The target is a TOBE domain-containing protein from Dehalobacterium formicoaceticum.

Target sequence: MGTGKAENVFDAEIISEGDAKFALANGVKISVSTELEGRVKVSIAPEDIILSGGTFISSARNMLKGVVTDLKIGDRSVQVLLDIGIPLVVLITRQSLQDMNIQKGNELYAVFKTMAVKVIKP

Starting binder sequence: MSRRMSRAGARRFLRRFRREARRLDPDLAEFYRLIGESFLQQLDAGRDPNEIFREFLEVISGYRRLRRIARRAWRAAS

Backbone model:
Amino acid sequence: MGTGKAENVFDAEIISEGDAKFALANGVKISVSTELEGRVKVSIAPEDIILSGGTFISSARNMLKGVVTDLKIGDRSVQVLLDIGIPLVVLITRQSLQDMNIQKGNELYAVFKTMAVKVIKP
Amino acid sequence: MSRRMSRAGARRFLRRFRREARRLDPDLAEFYRLIGESFLQQLDAGRDPNEIFREFLEVISGYRRLRRIARRAWRAAS
């Protein structure tokens, strides 16, 4: 058996700016929808993150610029490791990898909705 | 006279793009939905369809085959 499942779990603190809430994880603001306050863990499934070449007007409140640091090519899928200020794993298909021509050093945007961010008490 | 994309034409473009893109890579369906909503929102706000399309191409700039689909669908809807 190879390594365990890839996941995105970060320690964060909830902050509010007007009606909007963010989870601050090592200096990175992640837009969230939660009733929780204070110190939390946030979890984002790698398959719930979309890679985009740029920003756009969207109901997806998170569009975080990152740099590709690694690609882990598996049997059915590819894990794209993206540094957005914290290490983020994005899961794509091998077909998508072919289409995207992703390489280490490429700049991409990680796109995901507030609802994709699970906010959990420590 | 330069070609102008009508609002109806831009909507036809988007329908064709989403259909063909889903055939190419159905795992990106959520991406297609989000950029499609963005396209329609900007169109309804009165932005020039050609400007919206140029930005749309930048958003999908890392997806070579999606860009080909988009350009083809735009021509067909013009």
């Amino acid at each position: 058996m190879g390594t365990g499942k890839a996941e995105n779990v970060f320690d964060a603190e909830i902050i509010s700016e007007g009606d909007a809430k963010f989870a601050l994880a090592n200096g990175v603001k992640i837009s969230v929808s939660t009733e929780l306050e204070g110190r939390v863990k946030v979890s984002i499934a790698p398959e719930d993150i979309i890679l985009s070449g740029g920003t756009f007007i969207s109901s997806a409140r998170n569009m975080l610029k990152g740099v590709v640091t690694d690609l882990k090519i598996g049997d059915r899928s590819v894990q794209v490791l993206l540094d957005i200020g914290i290490p983020l794993v994005v899961l794509i298909t091998r077909q998508s990898l072919q289409d995207m021509n992703i390489q280490k050093g490429n700049e991409l945007y990680a796109v995901f909705k507030t609802m994709a961010v699970k906010v959990i008490k420590p | 006279m330069s070609r102008r994309m009508s609002r109806a034409g831009a909507r036809r473009f988007l329908r064709r793009f989403r259909r063909e893109a889903r055939r190419l890579d159905p795992d990106l369906a959520e991406f297609y939905r989000l950029i499609g909503e963005s396209f329609l929102q900007q169109l309804d706000a009165g932005r020039d369809p050609n400007e919206i399309f140029r930005e749309f191409l930048e958003v999908i700039s890392g997806y070579r085959r999606l860009r080909r689909i988009a350009r083809r669908a735009w021509r067909a809807a013009s």

All structures and binding outcomes described here come from computation, and none has been measured.

## Variant 1: S38E/R64S

In the starting design, our first parent, binder S38 hydrogen bonds to the backbone of target I57. Binder R64 hydrogen bonds to the target backbone at Q98 and D99 and lies against N101. Predicted binding is much weaker with both replaced, and the binder has no reliable placement. Glutamate may be a poor substitute for serine's small hydroxyl, and serine lacks arginine's reach, but either change could be responsible.

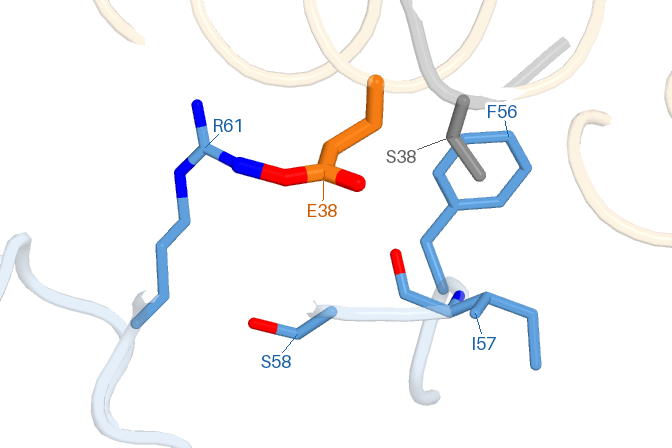
S38E near target F56, I57, S58 and R61, with the old side chain in gray, the new one in orange and target residues in blue. Dashes in these pictures mark polar contacts in a single prediction; a bond that most other predictions lack is treated as absent in the text.

## Variant 2: L24K/F31L

Binder L24 hydrogen bonds through its backbone to target Q95, while F31, in helix 2, rests on target I50, S52 and F56. The pair of changes is expected to hurt badly. K24 only grazes Q95, L31 keeps just I50, and binder D25 loses its hydrogen bond to target S96. Leucine probably covers too little of the patch under the ring, though K24 may contribute.

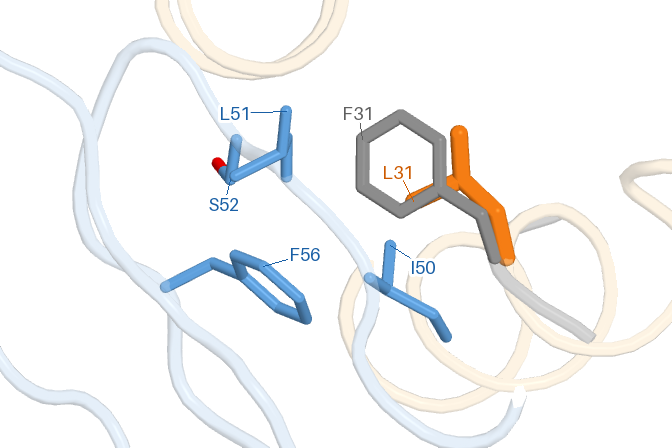
F31L beside target I50, L51, S52 and F56.

## Variant 3: L34Y

Also in helix 2, L34 sits against target F56 and A60. Tyrosine here underperforms in silico. It keeps both contacts and adds target I50 and K113, so touching more residues is no guarantee of improvement. The rigid, polar-tipped ring may fit this space poorly.

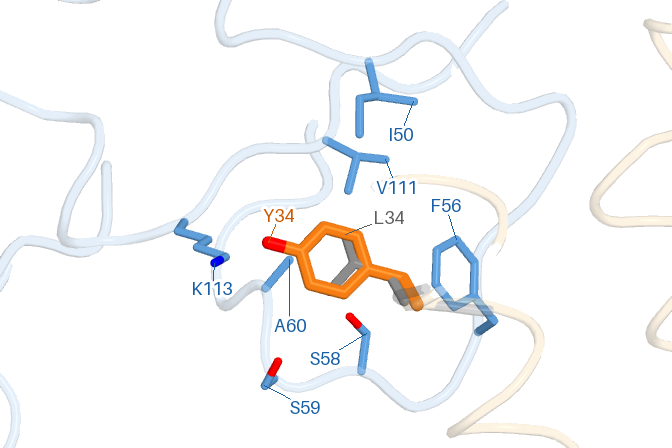
L34Y among target I50, F56, A60 and K113.

## Variant 4: D27P

D27 lies in the binder loop before helix 2, against target T93. The predicted effect of proline is strongly negative, leaving no dependable model of the complex. Proline restricts the backbone and removes its amide hydrogen, which may distort this loop.

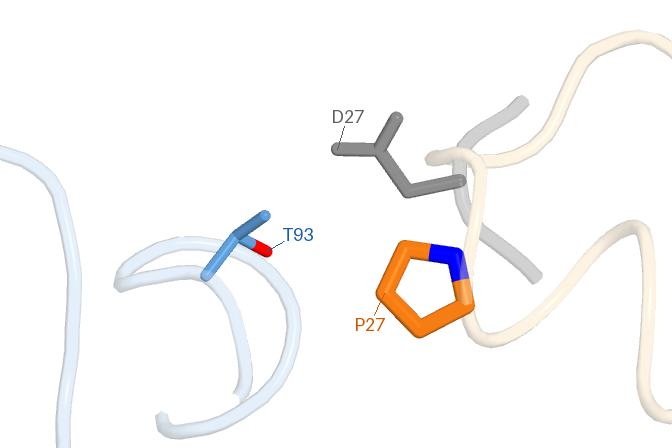
D27P next to target T93.

## Variant 5: L66N

L66, in binder helix 4, only brushes target D99. Asparagine is predicted to be highly deleterious. N66 makes no consistent target contact, and the bond from binder D25 to target S96 disappears. The leucine may support the binder's own fold, since its slight contact hardly explains such a loss.

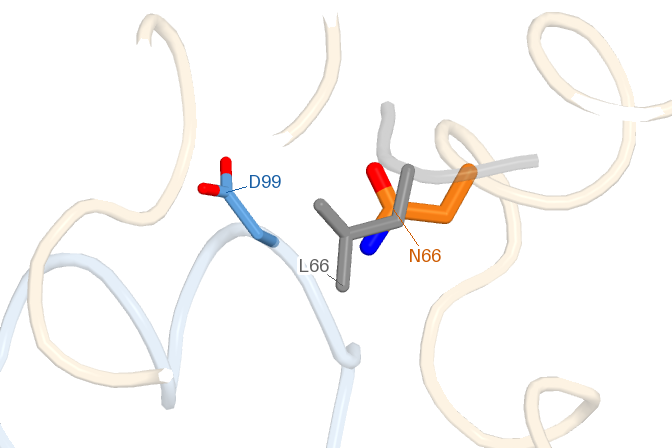
L66N near target D99.

## Variant 6: D25A

This change removes the binder loop carboxylate that hydrogen bonds to target S96. It is predicted to be neutral, and the parent stays. A25 has no lasting contact, and backbone hydrogen bonds from binder L24 and V59 are lost. However, binder D27 now bonds to target T93 and S96, and binder R65 meets target Q95, which may compensate.

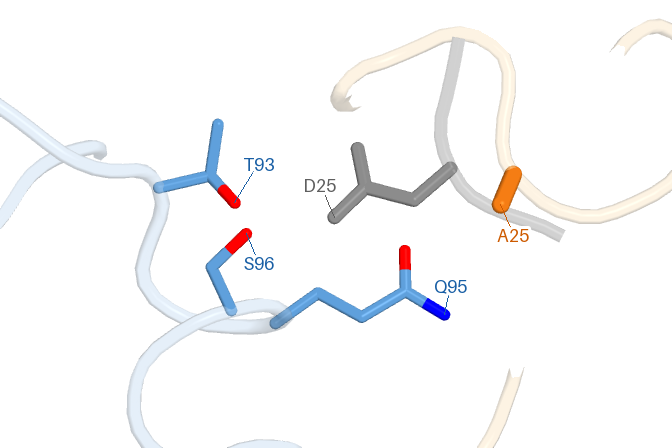
D25A with target T93, Q95 and S96.

## Variant 7: F31M/Y63M

Binder F31 covers target I50, S52 and F56. Y63, in the loop before helix 4, hydrogen bonds to the backbone of target L51 and contacts M100. With two methionines, predicted binding is weaker. M31 retains only I50, while M63 touches D99 and M100 but loses the hydrogen bond. Binder D25 and L28 gain contacts, apparently too little to replace the two rings, whose separate effects are unresolved.

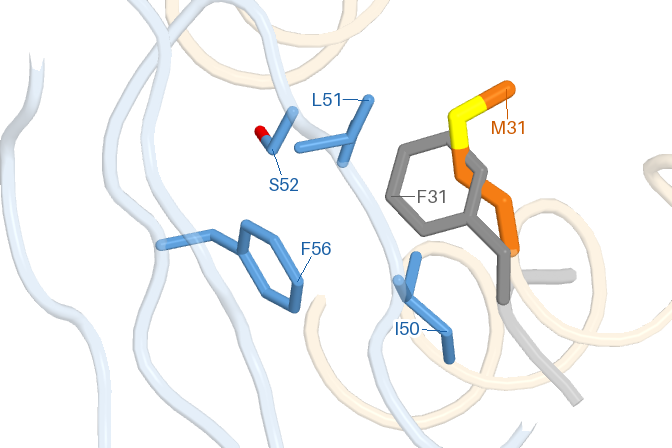
F31M alongside target I50, L51, S52 and F56.

## Variant 8: L24R/N50D

L24, at the end of binder helix 1, makes a backbone hydrogen bond to target Q95. N50, in helix 3, has no regular target contact. Together the changes are expected to help, and this variant becomes the parent.

R24 keeps the bond to Q95, and D50 stays off the interface. Elsewhere, binder G62 gains a backbone hydrogen bond with target N101, and Y63 settles against target L51. The benefit may be indirect and cannot be assigned to either change alone.

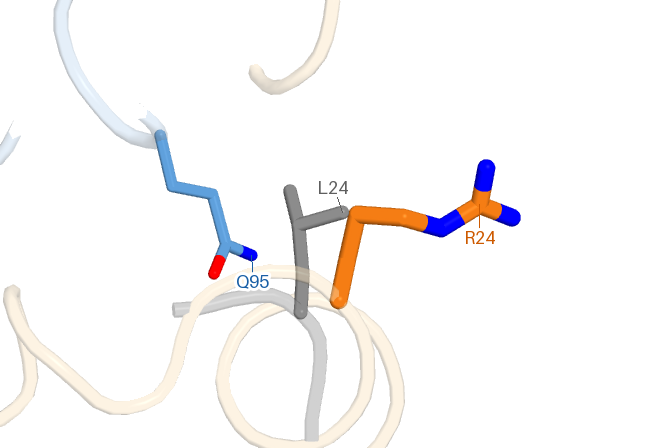
L24R by target Q95.

## Variant 9: G62D

G62 sits in the loop after binder helix 3, bonded backbone to backbone with target N101. Aspartate is expected to hurt severely, and no trustworthy bound arrangement emerges. A charged group may be hard to accommodate so close to the target's backbone and its hydrophobic L108.

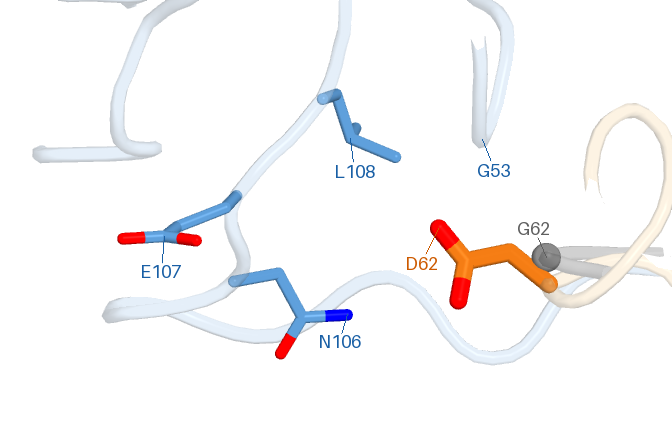
D62 of the G62D change near target G53, N106, E107 and L108.

## Variant 10: D27A

Binder D27 still leans on target T93. The predicted effect of alanine is positive, so it is carried forward. A27 only skims target T93 and S96, and added contact does not explain the gain. Alanine may spare the cost of partly burying a charge without constraining the loop as proline would.

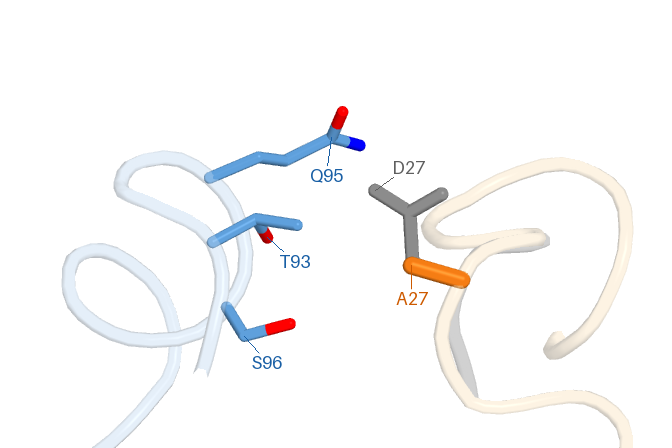
D27A facing target T93, Q95 and S96.

## Variant 11: F31L

This time F31, on target I50, S52 and F56, is replaced alone. The variant underperforms by a wide margin in silico. L31 again reaches only I50, and binder R65 loses a backbone hydrogen bond with target D99. F31L is thus enough for a large predicted loss, probably because neither leucine nor the earlier methionine spans the patch as a flat ring does.

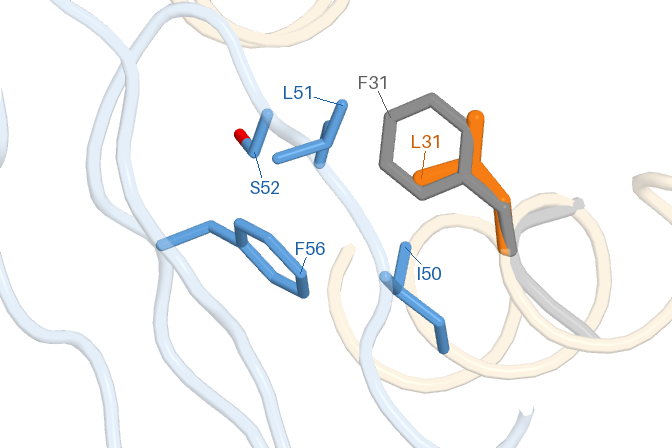
F31L against target I50, L51, S52 and F56.

## Variant 12: G62P

Binder G62 offers its backbone hydrogen bond with target N101 but has no side chain. Proline is predicted to be beneficial and joins the parent. P62 keeps that bond and nestles against target S52, G53 and L108. Unlike aspartate, its compact nonpolar ring seems to suit this space, and it may also stiffen the loop in a useful shape.

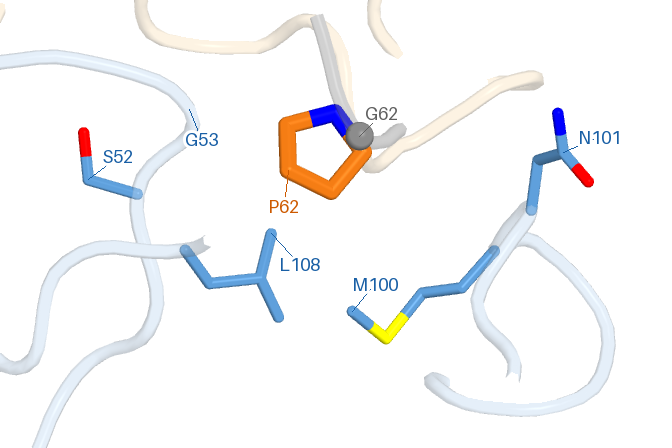
G62P surrounded by target S52, G53, M100, N101 and L108.

## Variant 13: L34M/E58R

In the current parent, binder L34 contacts target F56, and E58 in helix 3 lightly touches target G53 and G54. Predicted binding is essentially unchanged, so neither change is kept. M34 adds target I50 and K113, as tyrosine did, but its flexible chain may fit more easily. R58 remains peripheral, grazing G53, G54 and T55. Opposing effects could also be cancelling.

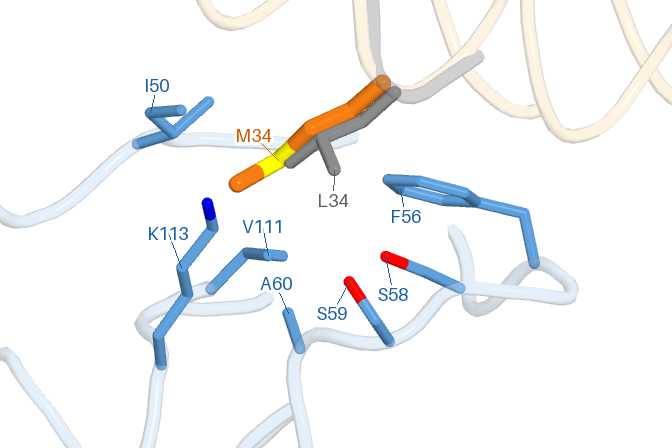
L34M with target I50, F56, A60 and K113.

## Variant 14: E30Y

E30, in binder helix 2, lies on target I50 and forms a salt bridge with target K113. Tyrosine is predicted to be deleterious. It keeps I50 but cannot supply the charge pair, the likeliest cause. Despite a few new contacts elsewhere, binder P62 also loses target L108, and R24 loses the salt bridge it now makes with target D99 in the parent.

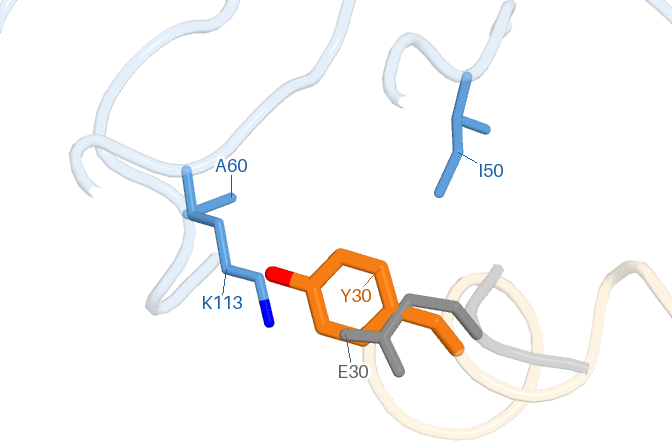
E30Y near target I50, A60 and K113.

## Variant 15: D25Y/Y63L

Binder D25 hydrogen bonds to target S96 but sits near the like charge of D99. Y63 bonds to the backbone of target L51 and presses on L51 and M100. The predicted effect is large and negative. Y25 touches D99 and L63 touches D99 and M100, but both hydrogen bonds vanish, as does binder R65's contact with D99. Because D25A was tolerated, losing Y63's link to L51 is a plausible cause, although a bulky Y25 could also interfere.

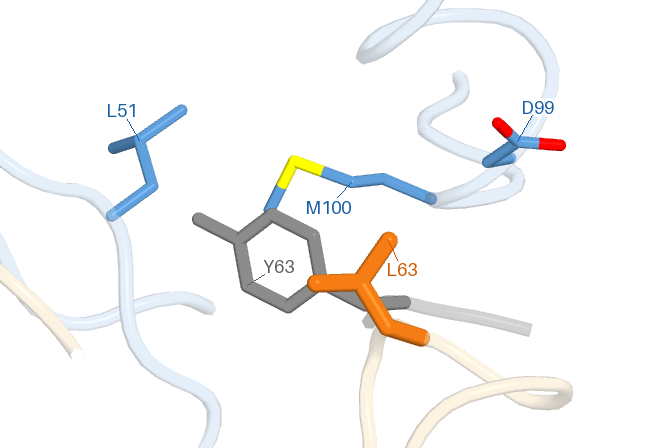
Y63L beside target L51, D99 and M100.

## Variant 16: D25M/E58N

Binder D25 bonds to target S96 close to D99, and E58 just reaches target G53 and G54. This pair underperforms in silico. M25 rests on D99 without the S96 bond, while N58 remains marginal. The salt bridge to D99 passes from binder R24 to R65. A large nonpolar group may suit this polar spot less well than aspartate or alanine, but E58N could share the responsibility.

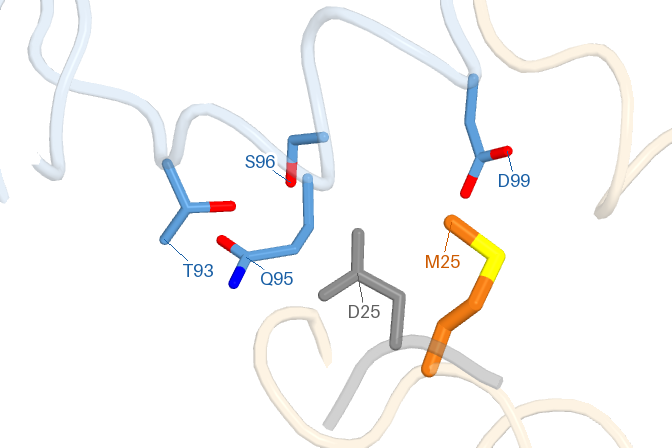
D25M with target T93, Q95, S96 and D99.

## What this target wants

The best design carries L24R/D27A/N50D/G62P. It has a confidently modelled interface and much stronger predicted binding than the start.

Final binder sequence: MSRRMSRAGARRFLRRFRREARRRDPALAEFYRLIGESFLQQLDAGRDPDEIFREFLEVISPYRRLRRIARRAWRAAS

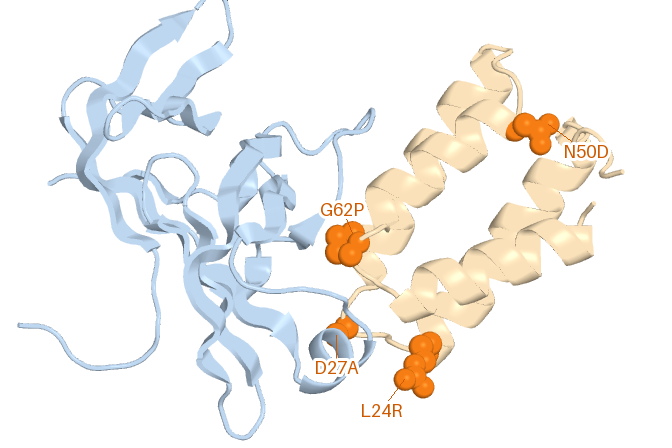
The whole final complex, with the target in pale blue, the binder in pale orange and side chains that differ from the start as orange spheres.

The predictions favor a hydrophobic center around target I50 and F56, covered by the binder's aromatic F31 and supported by L34, I35 and V59. Beside it, they favor an acidic E30 to pair with target K113, and proline at binder position 62 against target S52, G53 and L108.

Around this center, the favored design bonds to the target's backbone: binder S38 to I57, Y63 to L51 and R64 to D99. Binder R24 also pairs with the charge of D99. These residues were changed only in combination, so their individual importance is less certain.

Binder position 27 does best with alanine, and position 25 accepts aspartate or alanine. The predictions argue against leucine at 31, tyrosine at 30 or 34, proline at 27, aspartate at 62 and asparagine at 66, and more tentatively against bulky residues at 25.